Designing a nanobody against a Methylobacterium DUF4926 protein

The surface to be covered belongs to a DUF4926 domain-containing protein from Methylobacterium. It consists mostly of beta strands, takes in both ends of the chain, and mixes nonpolar side chains with charged ones.

The target sequence is: MSVVAAFARSSPGSPAEIRELDLVRLAVPVRSDAGQDVPAGAVGTVVGIWAGGSGFEVEFSEPFEALATVRSREISDHQPFHG

The binder is a nanobody, which starts as: QVQLVESGGGMVQPGGSLRLSCAASGFIIITNFMSWVRRAPGKGPEWVSYITRRVGKKIYADSVKGRFTISRDNAKNTLYLQMNSLKPEDTALYYCARRVPSWGSQSDYWGQGTQVTVSS

Predicted structure:
Amino acid sequence: MSVVAAFARSSPGSPAEIRELDLVRLAVPVRSDAGQDVPAGAVGTVVGIWAGGSGFEVEFSEPFEALATVRSREISDHQPFHG
Amino acid sequence: QVQLVESGGGMVQPGGSLRLSCAASGFIIITNFMSWVRRAPGKGPEWVSYITRRVGKKIYADSVKGRFTISRDNAKNTLYLQMNSLKPEDTALYYCARRVPSWGSQSDYWGQGTQVTVSS
């Protein structure tokens, strides 16, 4: 748990590079692979990066379990993974 | 009540192998992000491996990539770490962790750990 202190300084307003395992928040609703609408504001975990970094595979658990392809324009904010 | 119990640690010579187990209760492994974390003497925790929920994507720290394999047996609700080609620097207390990511902070649930010692 103490690893939190090592990365407490995430870089707000610096969307330099979204990496695998980062958390992302949706700016807009996104259709899941199963055809569900994942609402704006939902937070998910990046589990894949596609097309040279232009798209992300994101896994959500709330409001329901979903897997969706999310583009960078559909992301309002991210939080770096801090293992 | 959430409980994680690690086992399978021990003493091995360099180049040896061990398989760690983590029996989970109070939650279902496949619906959670699970990881192995280690703490070497005098050091803070170091993330070793991570397995994502339903996709089951396996991700490793550079220091163990190619030598360690994370896996799970969903019927037994158990997480594993196969450690091959062990080195003295792998000596650490190894923890199984359930990670509950939330914005702004992470909630981690840890076991008590299992000791791995690699020495001649």

Every structure here is a model of the two proteins together, and every outcome is predicted from those models, not measured. Residues are numbered sequentially along each chain, without an antibody scheme. The starting design, which has no reliable placement on the target, is the first lead, and each candidate is made from the current lead.

What happens on changing threonine 31 to arginine in CDR1, arginine 53 to leucine in CDR2 and tryptophan 103 to glutamate in CDR3? The candidate ranks worse. Neither it nor the starting design docks convincingly, so contacts cannot explain the difference. The starting design remains the lead.

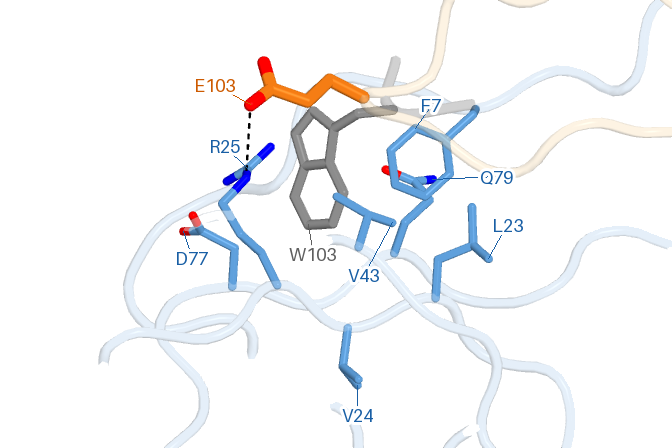
Tryptophan 103 (gray, old) to glutamate (orange, new) is shown with target residues in blue, including Leu23, Arg25, Val43 and Asp77. Throughout, dashed lines are the polar contacts of just the one model drawn; the description keeps to bonds found in a majority of the models.

How does the binder fare with phenylalanine 33 to aspartate in CDR1, plus glycine 104 to glutamate and aspartate 108 to valine in CDR3? The set is predicted to improve binding and becomes the current lead. A defined complex appears, in which Val108 forms a backbone-to-backbone hydrogen bond with target Ala5. Valine favors extended strands, which may help this pairing. Glu104 has no stable partner, and Asp33 sits near the like charge of target Glu59, so the contacts show no benefit from either, though no replacement is tested alone.

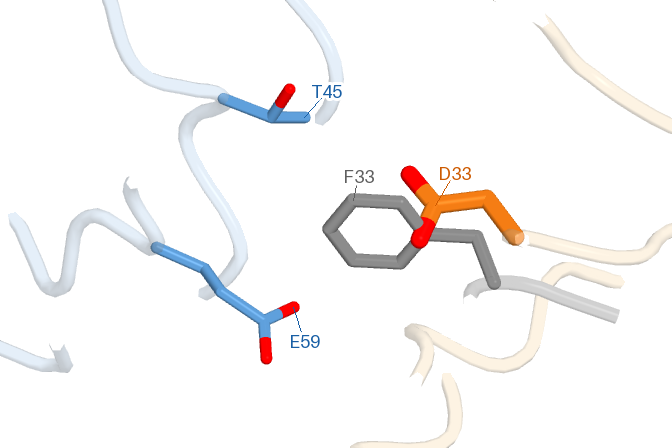
Phenylalanine 33 to aspartate is shown with target Thr45 and Glu59.

What about arginine 54 to isoleucine, alone, in CDR2? It is computed to be favorable and is carried forward. Arg54 forms a salt bridge with target Glu65, whereas Ile54 rests against Glu59 and Glu65 and hydrogen-bonds to Glu59 through its backbone. Binder Arg53 also settles against Glu65. Glutamates have nonpolar stems, and covering them may be worth more here than an exposed charge pair.

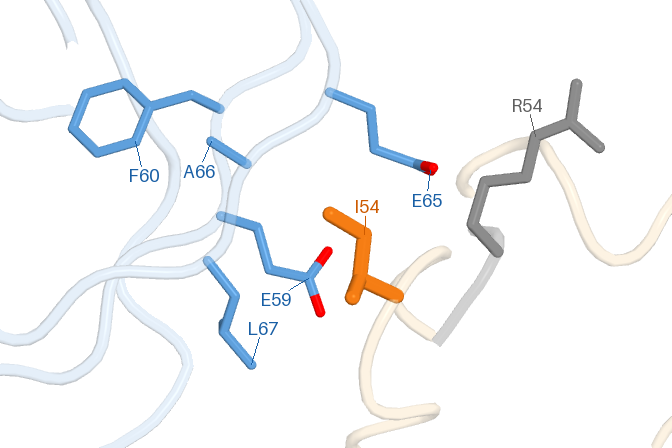
Arginine 54 to isoleucine appears beside target Glu59, Glu65 and Ala66.

What follows from arginine 99 to leucine, serine 102 to threonine and glutamine 106 to leucine, all in CDR3? The candidate ranks worse and is dropped. Leu99 meets target Phe81 but gives up arginine's hydrogen bond to the Gly83 backbone. Leu106 lies against target Phe81 and His82, where glutamine only grazes Phe81, and position 102 still just brushes Leu23. The binder shifts, and its Trp47, Arg53 and Trp103 lose contacts, which may outweigh the added nonpolar packing.

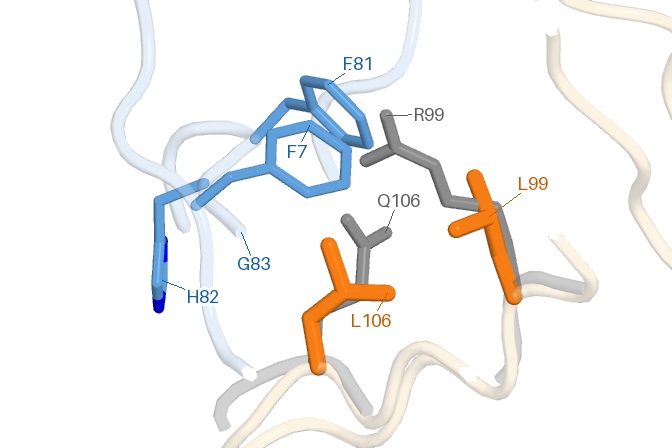
Glutamine 106 to leucine and arginine 99 to leucine are drawn near target Phe81, His82 and Gly83, with the old binder overlaid on the new pose.

What does tyrosine 50 to leucine do in CDR2? It is predicted to impair binding severely, so tyrosine stays. Tyr50 lies against target Leu21 and Phe81, and with leucine the binder has no dependable placement. A smaller, branched side chain probably cannot span this patch as the flat ring does.

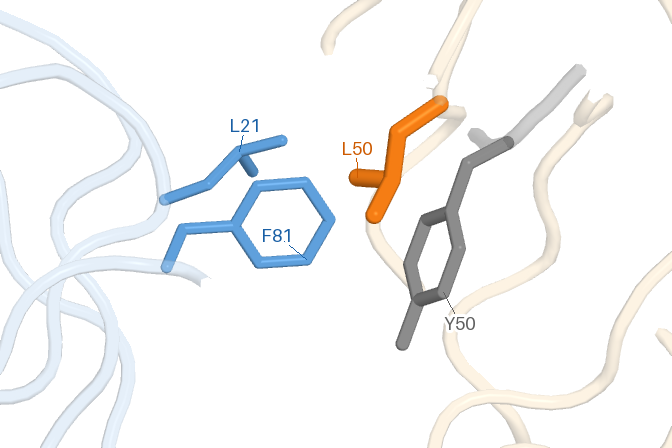
Tyrosine 50 to leucine is shown with target Leu21 and Phe81.

How does glutamine 106 to valine compare with the current lead? It ranks worse and is set aside. Glutamine's faint touch on target Phe81 gives way to no lasting contact, although binder Pro101 now meets target Leu23. Valine may be too short to reach the ring.

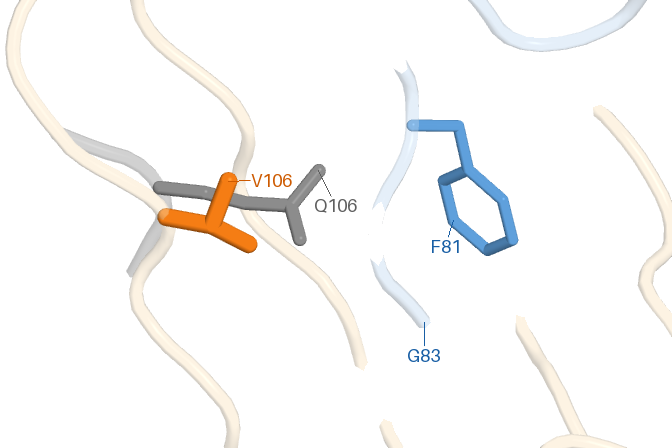
Glutamine 106 to valine appears with target Phe81 and Gly83.

What is the effect of aspartate 33 to threonine? It is computed to be strongly unfavorable, and Asp33 is retained. Removing a negative charge near target Glu59 might be expected to relieve repulsion, yet the complex becomes uncertain. The contacts do not explain this preference.

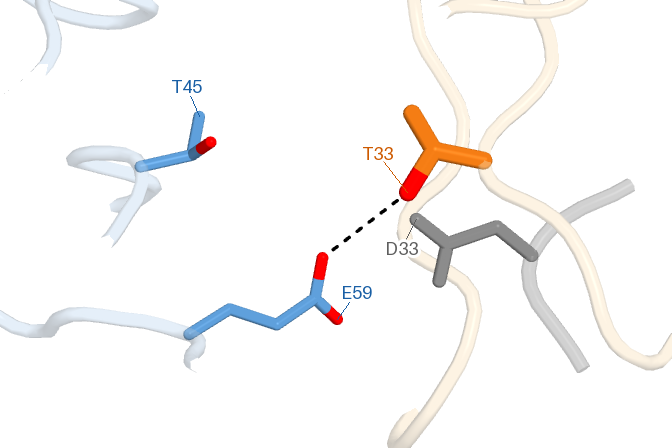
Aspartate 33 to threonine is drawn beside target Thr45 and Glu59.

What if arginine 99 to leucine and serine 102 to threonine come with glutamine 106 to glutamate? This ranks far worse, leaving the lead unchanged. The binder moves, and Leu99 finds nothing to replace the hydrogen bond to target Gly83. Thr102 only skims target Leu23 and Gln79, as Glu106 does Ala5, Phe7 and Phe81. Binder Trp110 gains contact with Phe7, but the lost bond and a charge beside nonpolar residues plausibly cost more.

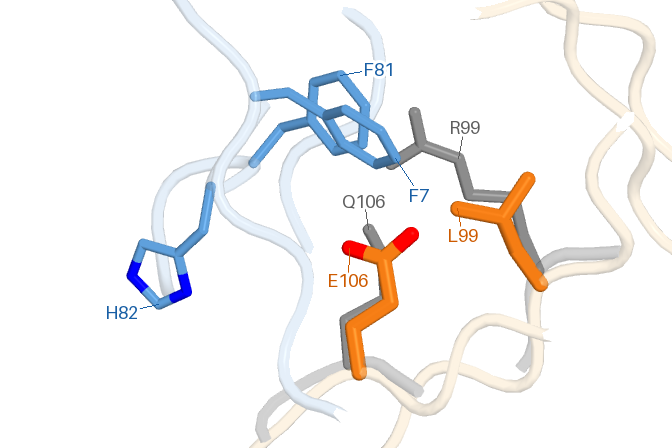
Glutamine 106 to glutamate and arginine 99 to leucine are shown near target Phe7, Phe81 and His82, with the old binder overlaid on the new pose.

Where do threonine 52 to tyrosine in CDR2 and serine 102 to isoleucine leave the design? The pair is predicted to impair binding greatly and is discarded. In the lead, Thr52 touches target Val47 and hydrogen-bonds to Glu59, while Ser102 hardly reaches Leu23. The candidate has no credible docking. Tyrosine may be too bulky for threonine's place, though Ile102 could share the blame.

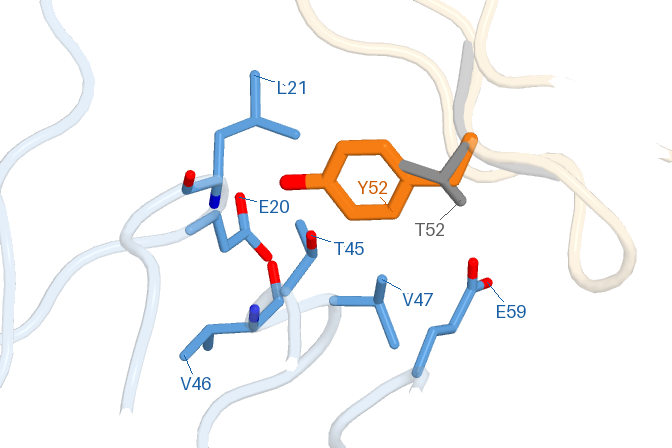
Threonine 52 to tyrosine is drawn near target Leu21, Val47 and Glu59, with the variant overlaid on the earlier pose.

What comes of isoleucine 54 to phenylalanine, with glutamine 106 to methionine and serine 107 to threonine in CDR3? The candidate ranks better and takes over as the current lead. Phe54 keeps isoleucine's contacts with target Glu59 and Glu65 and extends to Ala66. Met106 makes fuller contact with target Phe81, while position 107 remains without a steady partner. As the binder shifts, its Pro101 gains target Leu23, Arg53 stops resting on Glu65, and Trp103 loses a backbone hydrogen bond to Gln79. Broader nonpolar coverage is a likely reason, but the credit cannot be divided.

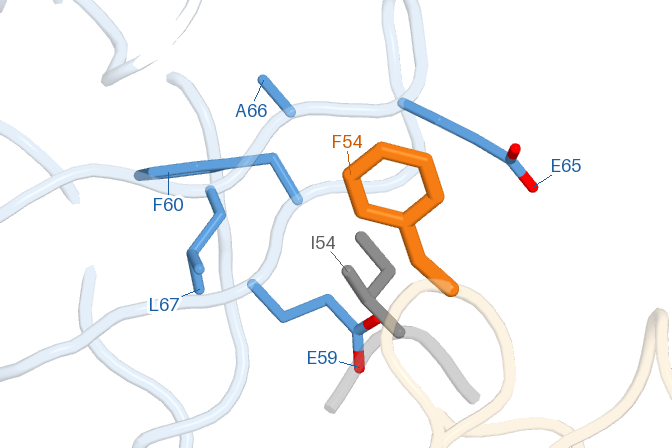
Isoleucine 54 to phenylalanine appears with target Glu59, Glu65 and Ala66.

How does CDR3 respond to arginine 99 to asparagine, proline 101 to phenylalanine and tryptophan 103 to arginine? The combination is computed to be highly unfavorable and is not kept. In the lead, Arg99 engages target Phe81 and Gly83, Pro101 meets Leu23, and Trp103 nestles among Leu23, Val24, Arg25, Val43, Asp77, His78 and Gln79. Afterward no trustworthy complex remains. Losing the broad tryptophan ring is a natural suspect, although the other replacements also disturb contacts.

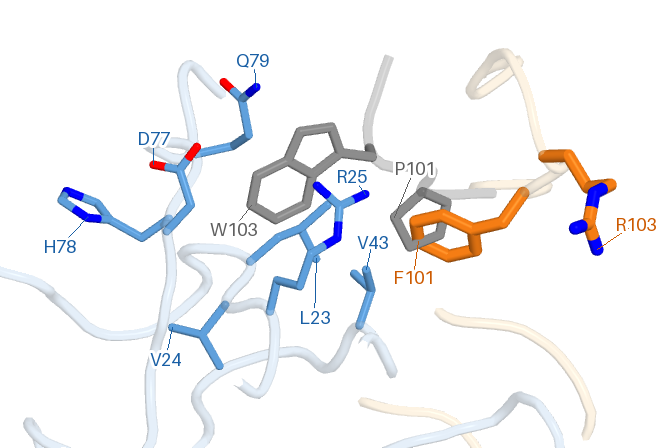
Tryptophan 103 to arginine and proline 101 to phenylalanine are shown near target Leu23, Arg25 and Gln79, with the variant overlaid on the earlier pose.

What results from valine 55 to alanine in CDR2 and serine 105 to alanine in CDR3? Together they are predicted to improve binding, and both join the lead. Ala55 preserves valine's backbone hydrogen bond to target Glu59 and its contact with Leu67. Ala105 lightly touches target Phe7, Ala8 and Arg9, where serine has no regular contact, and binder Lys57 gains a salt bridge with target Glu57. The smaller side chains may let the loops settle closer.

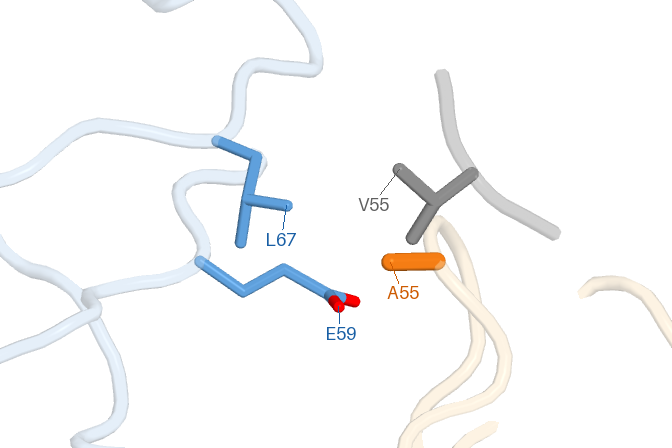
Valine 55 to alanine is drawn with target Glu59 and Leu67.

And glycine 56 to isoleucine in CDR2, with alanine 105 to serine? This candidate ranks far worse, so the lead stands. Ile56 presses against target Glu59 and Leu67, where glycine only grazes Glu59, and Ser105 loses alanine's light contacts. Added packing need not help: glycine may permit a loop shape that isoleucine strains, though the two replacements are not separated.

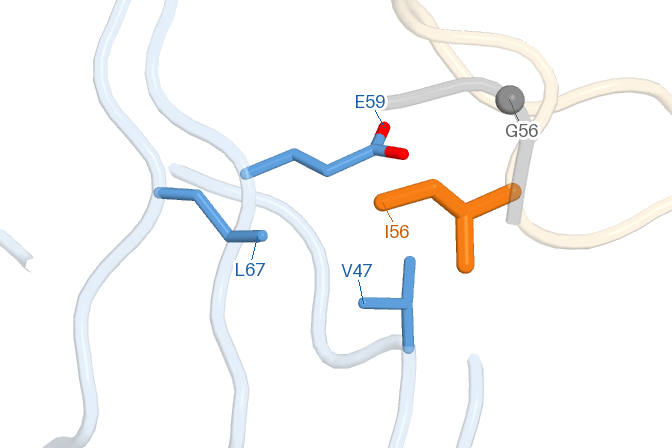
Glycine 56 to isoleucine appears beside target Val47, Glu59 and Leu67.

What do phenylalanine 54 to leucine, arginine 99 to leucine and threonine 107 to isoleucine do together? They are computed to be very unfavorable and are dropped. Leu54 keeps the ring's contacts and adds target Leu67, while position 107 trades a faint touch on Ala5 and Ala6 for one on Val4. Leu99 loses target Phe81 and Gly83. Binder Arg53, Lys57 and Ile59 also lose their links to target Glu59, Glu57 and Val47, respectively. These scattered losses may matter more than the change at 54.

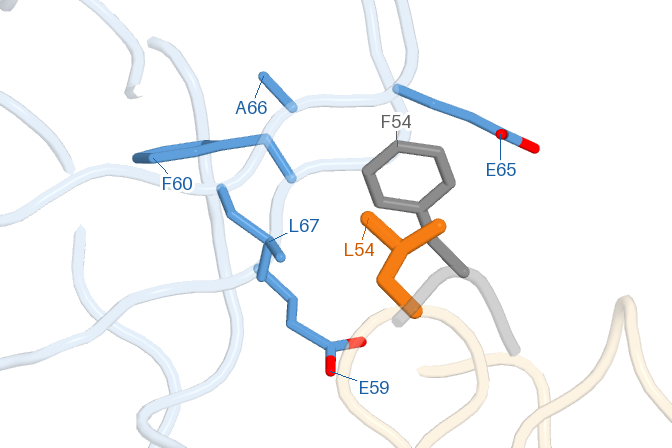
Phenylalanine 54 to leucine is shown with target Glu59, Glu65, Ala66 and Leu67.

How do arginine 53 to asparagine, tryptophan 103 to tyrosine and alanine 105 to glycine fare? They rank far worse, and none is kept. The lead's Arg53 makes a backbone hydrogen bond to target Glu59 and a salt bridge with Glu65, but the candidate cannot be placed with confidence. Asparagine lacks the charge, tyrosine offers less ring to the patch around target Leu23, and glycine loosens the backbone, so any of them could contribute.

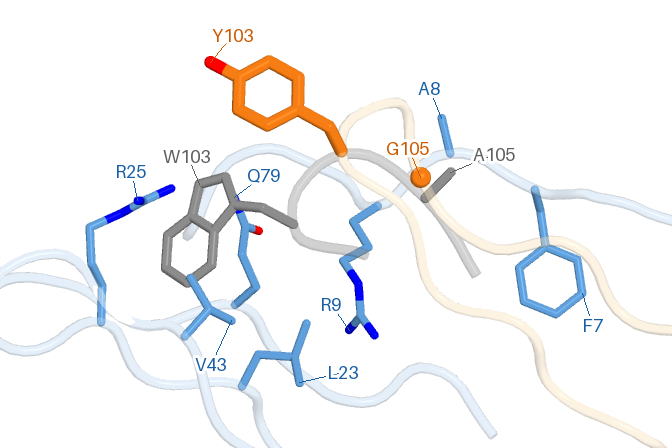
Tryptophan 103 to tyrosine and alanine 105 to glycine are drawn near target Phe7, Arg9, Leu23 and Val43, with the variant overlaid on the earlier pose.

What happens with phenylalanine 54 to glycine and methionine 106 to arginine? The pair is predicted to impair binding sharply and is rejected. Gly54 retains only the backbone hydrogen bond to target Glu59, and its neighbors Arg53 and Ala55 lose contacts too. Arg106 still meets target Phe81, adds Leu23 and hydrogen-bonds to the backbones of Leu21 and Pro80, but forfeits Met106's backbone pairing with Phe7. Either loop could account for the decline.

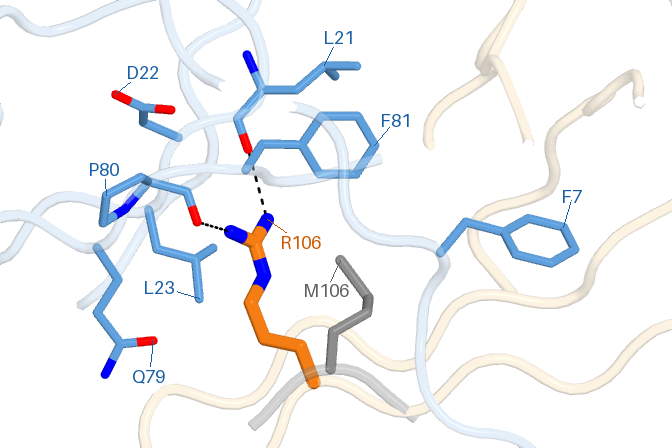
Methionine 106 to arginine appears with target Phe7, Leu21, Leu23, Pro80 and Phe81.

What if methionine 106 to arginine accompanies phenylalanine 54 to arginine? The result ranks far worse, and the lead holds. Arg54 keeps the backbone bond to target Glu59 but lies against Glu65 alone. Arg106 again reaches target Leu21 and Leu23 without pairing with Phe7, while binder Pro101 loses Leu23 and Arg53 loses its bond to Glu59. Arginine at 54 already trails isoleucine, but Arg106 may add to the cost.

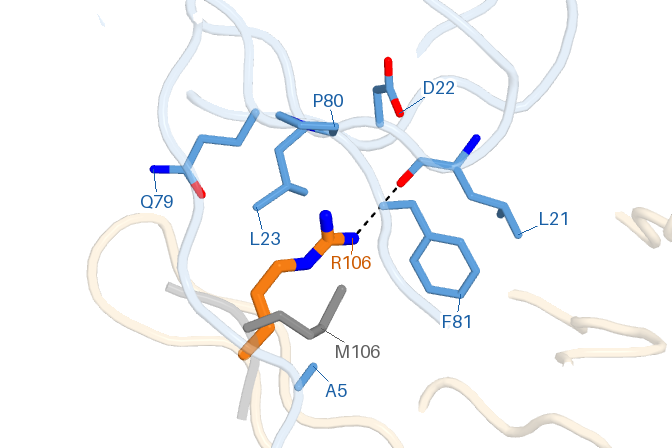
Methionine 106 to arginine is shown with target Leu21, Leu23 and Phe81.

What does phenylalanine 54 to histidine do alone? It is computed to be strongly unfavorable, so Phe54 stays. His54 keeps the same partners and even adds a hydrogen bond to target Glu65. However, the binder shifts, breaking Arg53's backbone bond to target Glu59 and Pro101's contact with target Leu23. As with arginine, a polar interaction here seems a poor substitute for nonpolar cover.

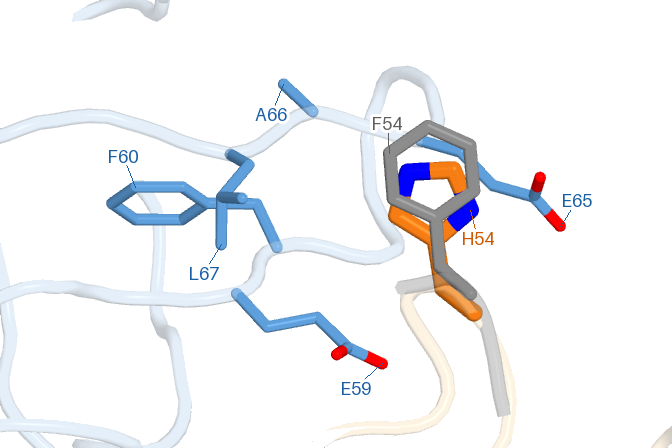
Phenylalanine 54 to histidine is drawn beside target Glu59, Glu65 and Ala66.

The best design overall carries Asp33, Phe54, Ala55, Glu104, Ala105, Met106, Thr107 and Val108. It ranks far better than the start, and its interface is predicted with confidence.

Its sequence is: QVQLVESGGGMVQPGGSLRLSCAASGFIIITNDMSWVRRAPGKGPEWVSYITRFAGKKIYADSVKGRFTISRDNAKNTLYLQMNSLKPEDTALYYCARRVPSWEAMTVYWGQGTQVTVSS

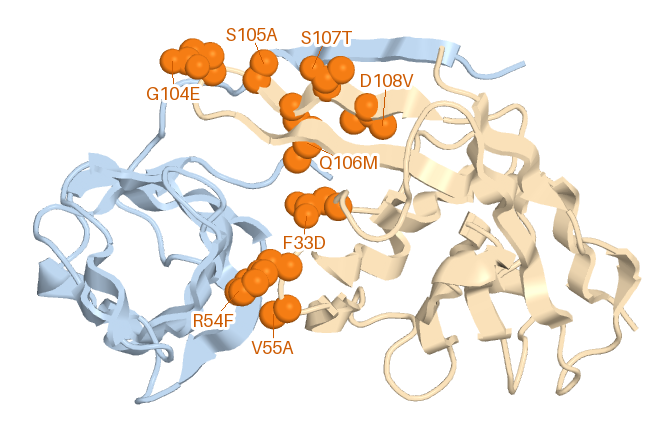
The whole final complex shows the target in pale blue and the binder in pale orange, with side chains that differ from the start as orange spheres.

The predictions favor a binder that runs alongside the target's first strand, with Glu104, Met106, Val108 and framework Trp110 pairing backbone to backbone with target Arg9, Phe7, Ala5 and Val3. They favor aromatic cover of target Leu21 and Phe81 by binder Trp47 and Tyr50, with the long side chains of Arg99 and Met106 also reaching Phe81, and a broad tryptophan at 103 beside target Leu23. Around the target's acidic Glu57, Glu59 and Glu65, the favored CDR2 has a small hydrogen-bonding Thr52, positive Arg53 and Lys57, a nonpolar Phe54, and compact residues at 55 and 56.

Single replacements argue against leucine at binder position 50, histidine or arginine at 54, valine at 106 and, for unexplained reasons, threonine in place of Asp33. Removing Arg53, Arg99 or Trp103, enlarging 52 or 56, and putting a charge at 106 also look best avoided, though those predictions rest on combined replacements.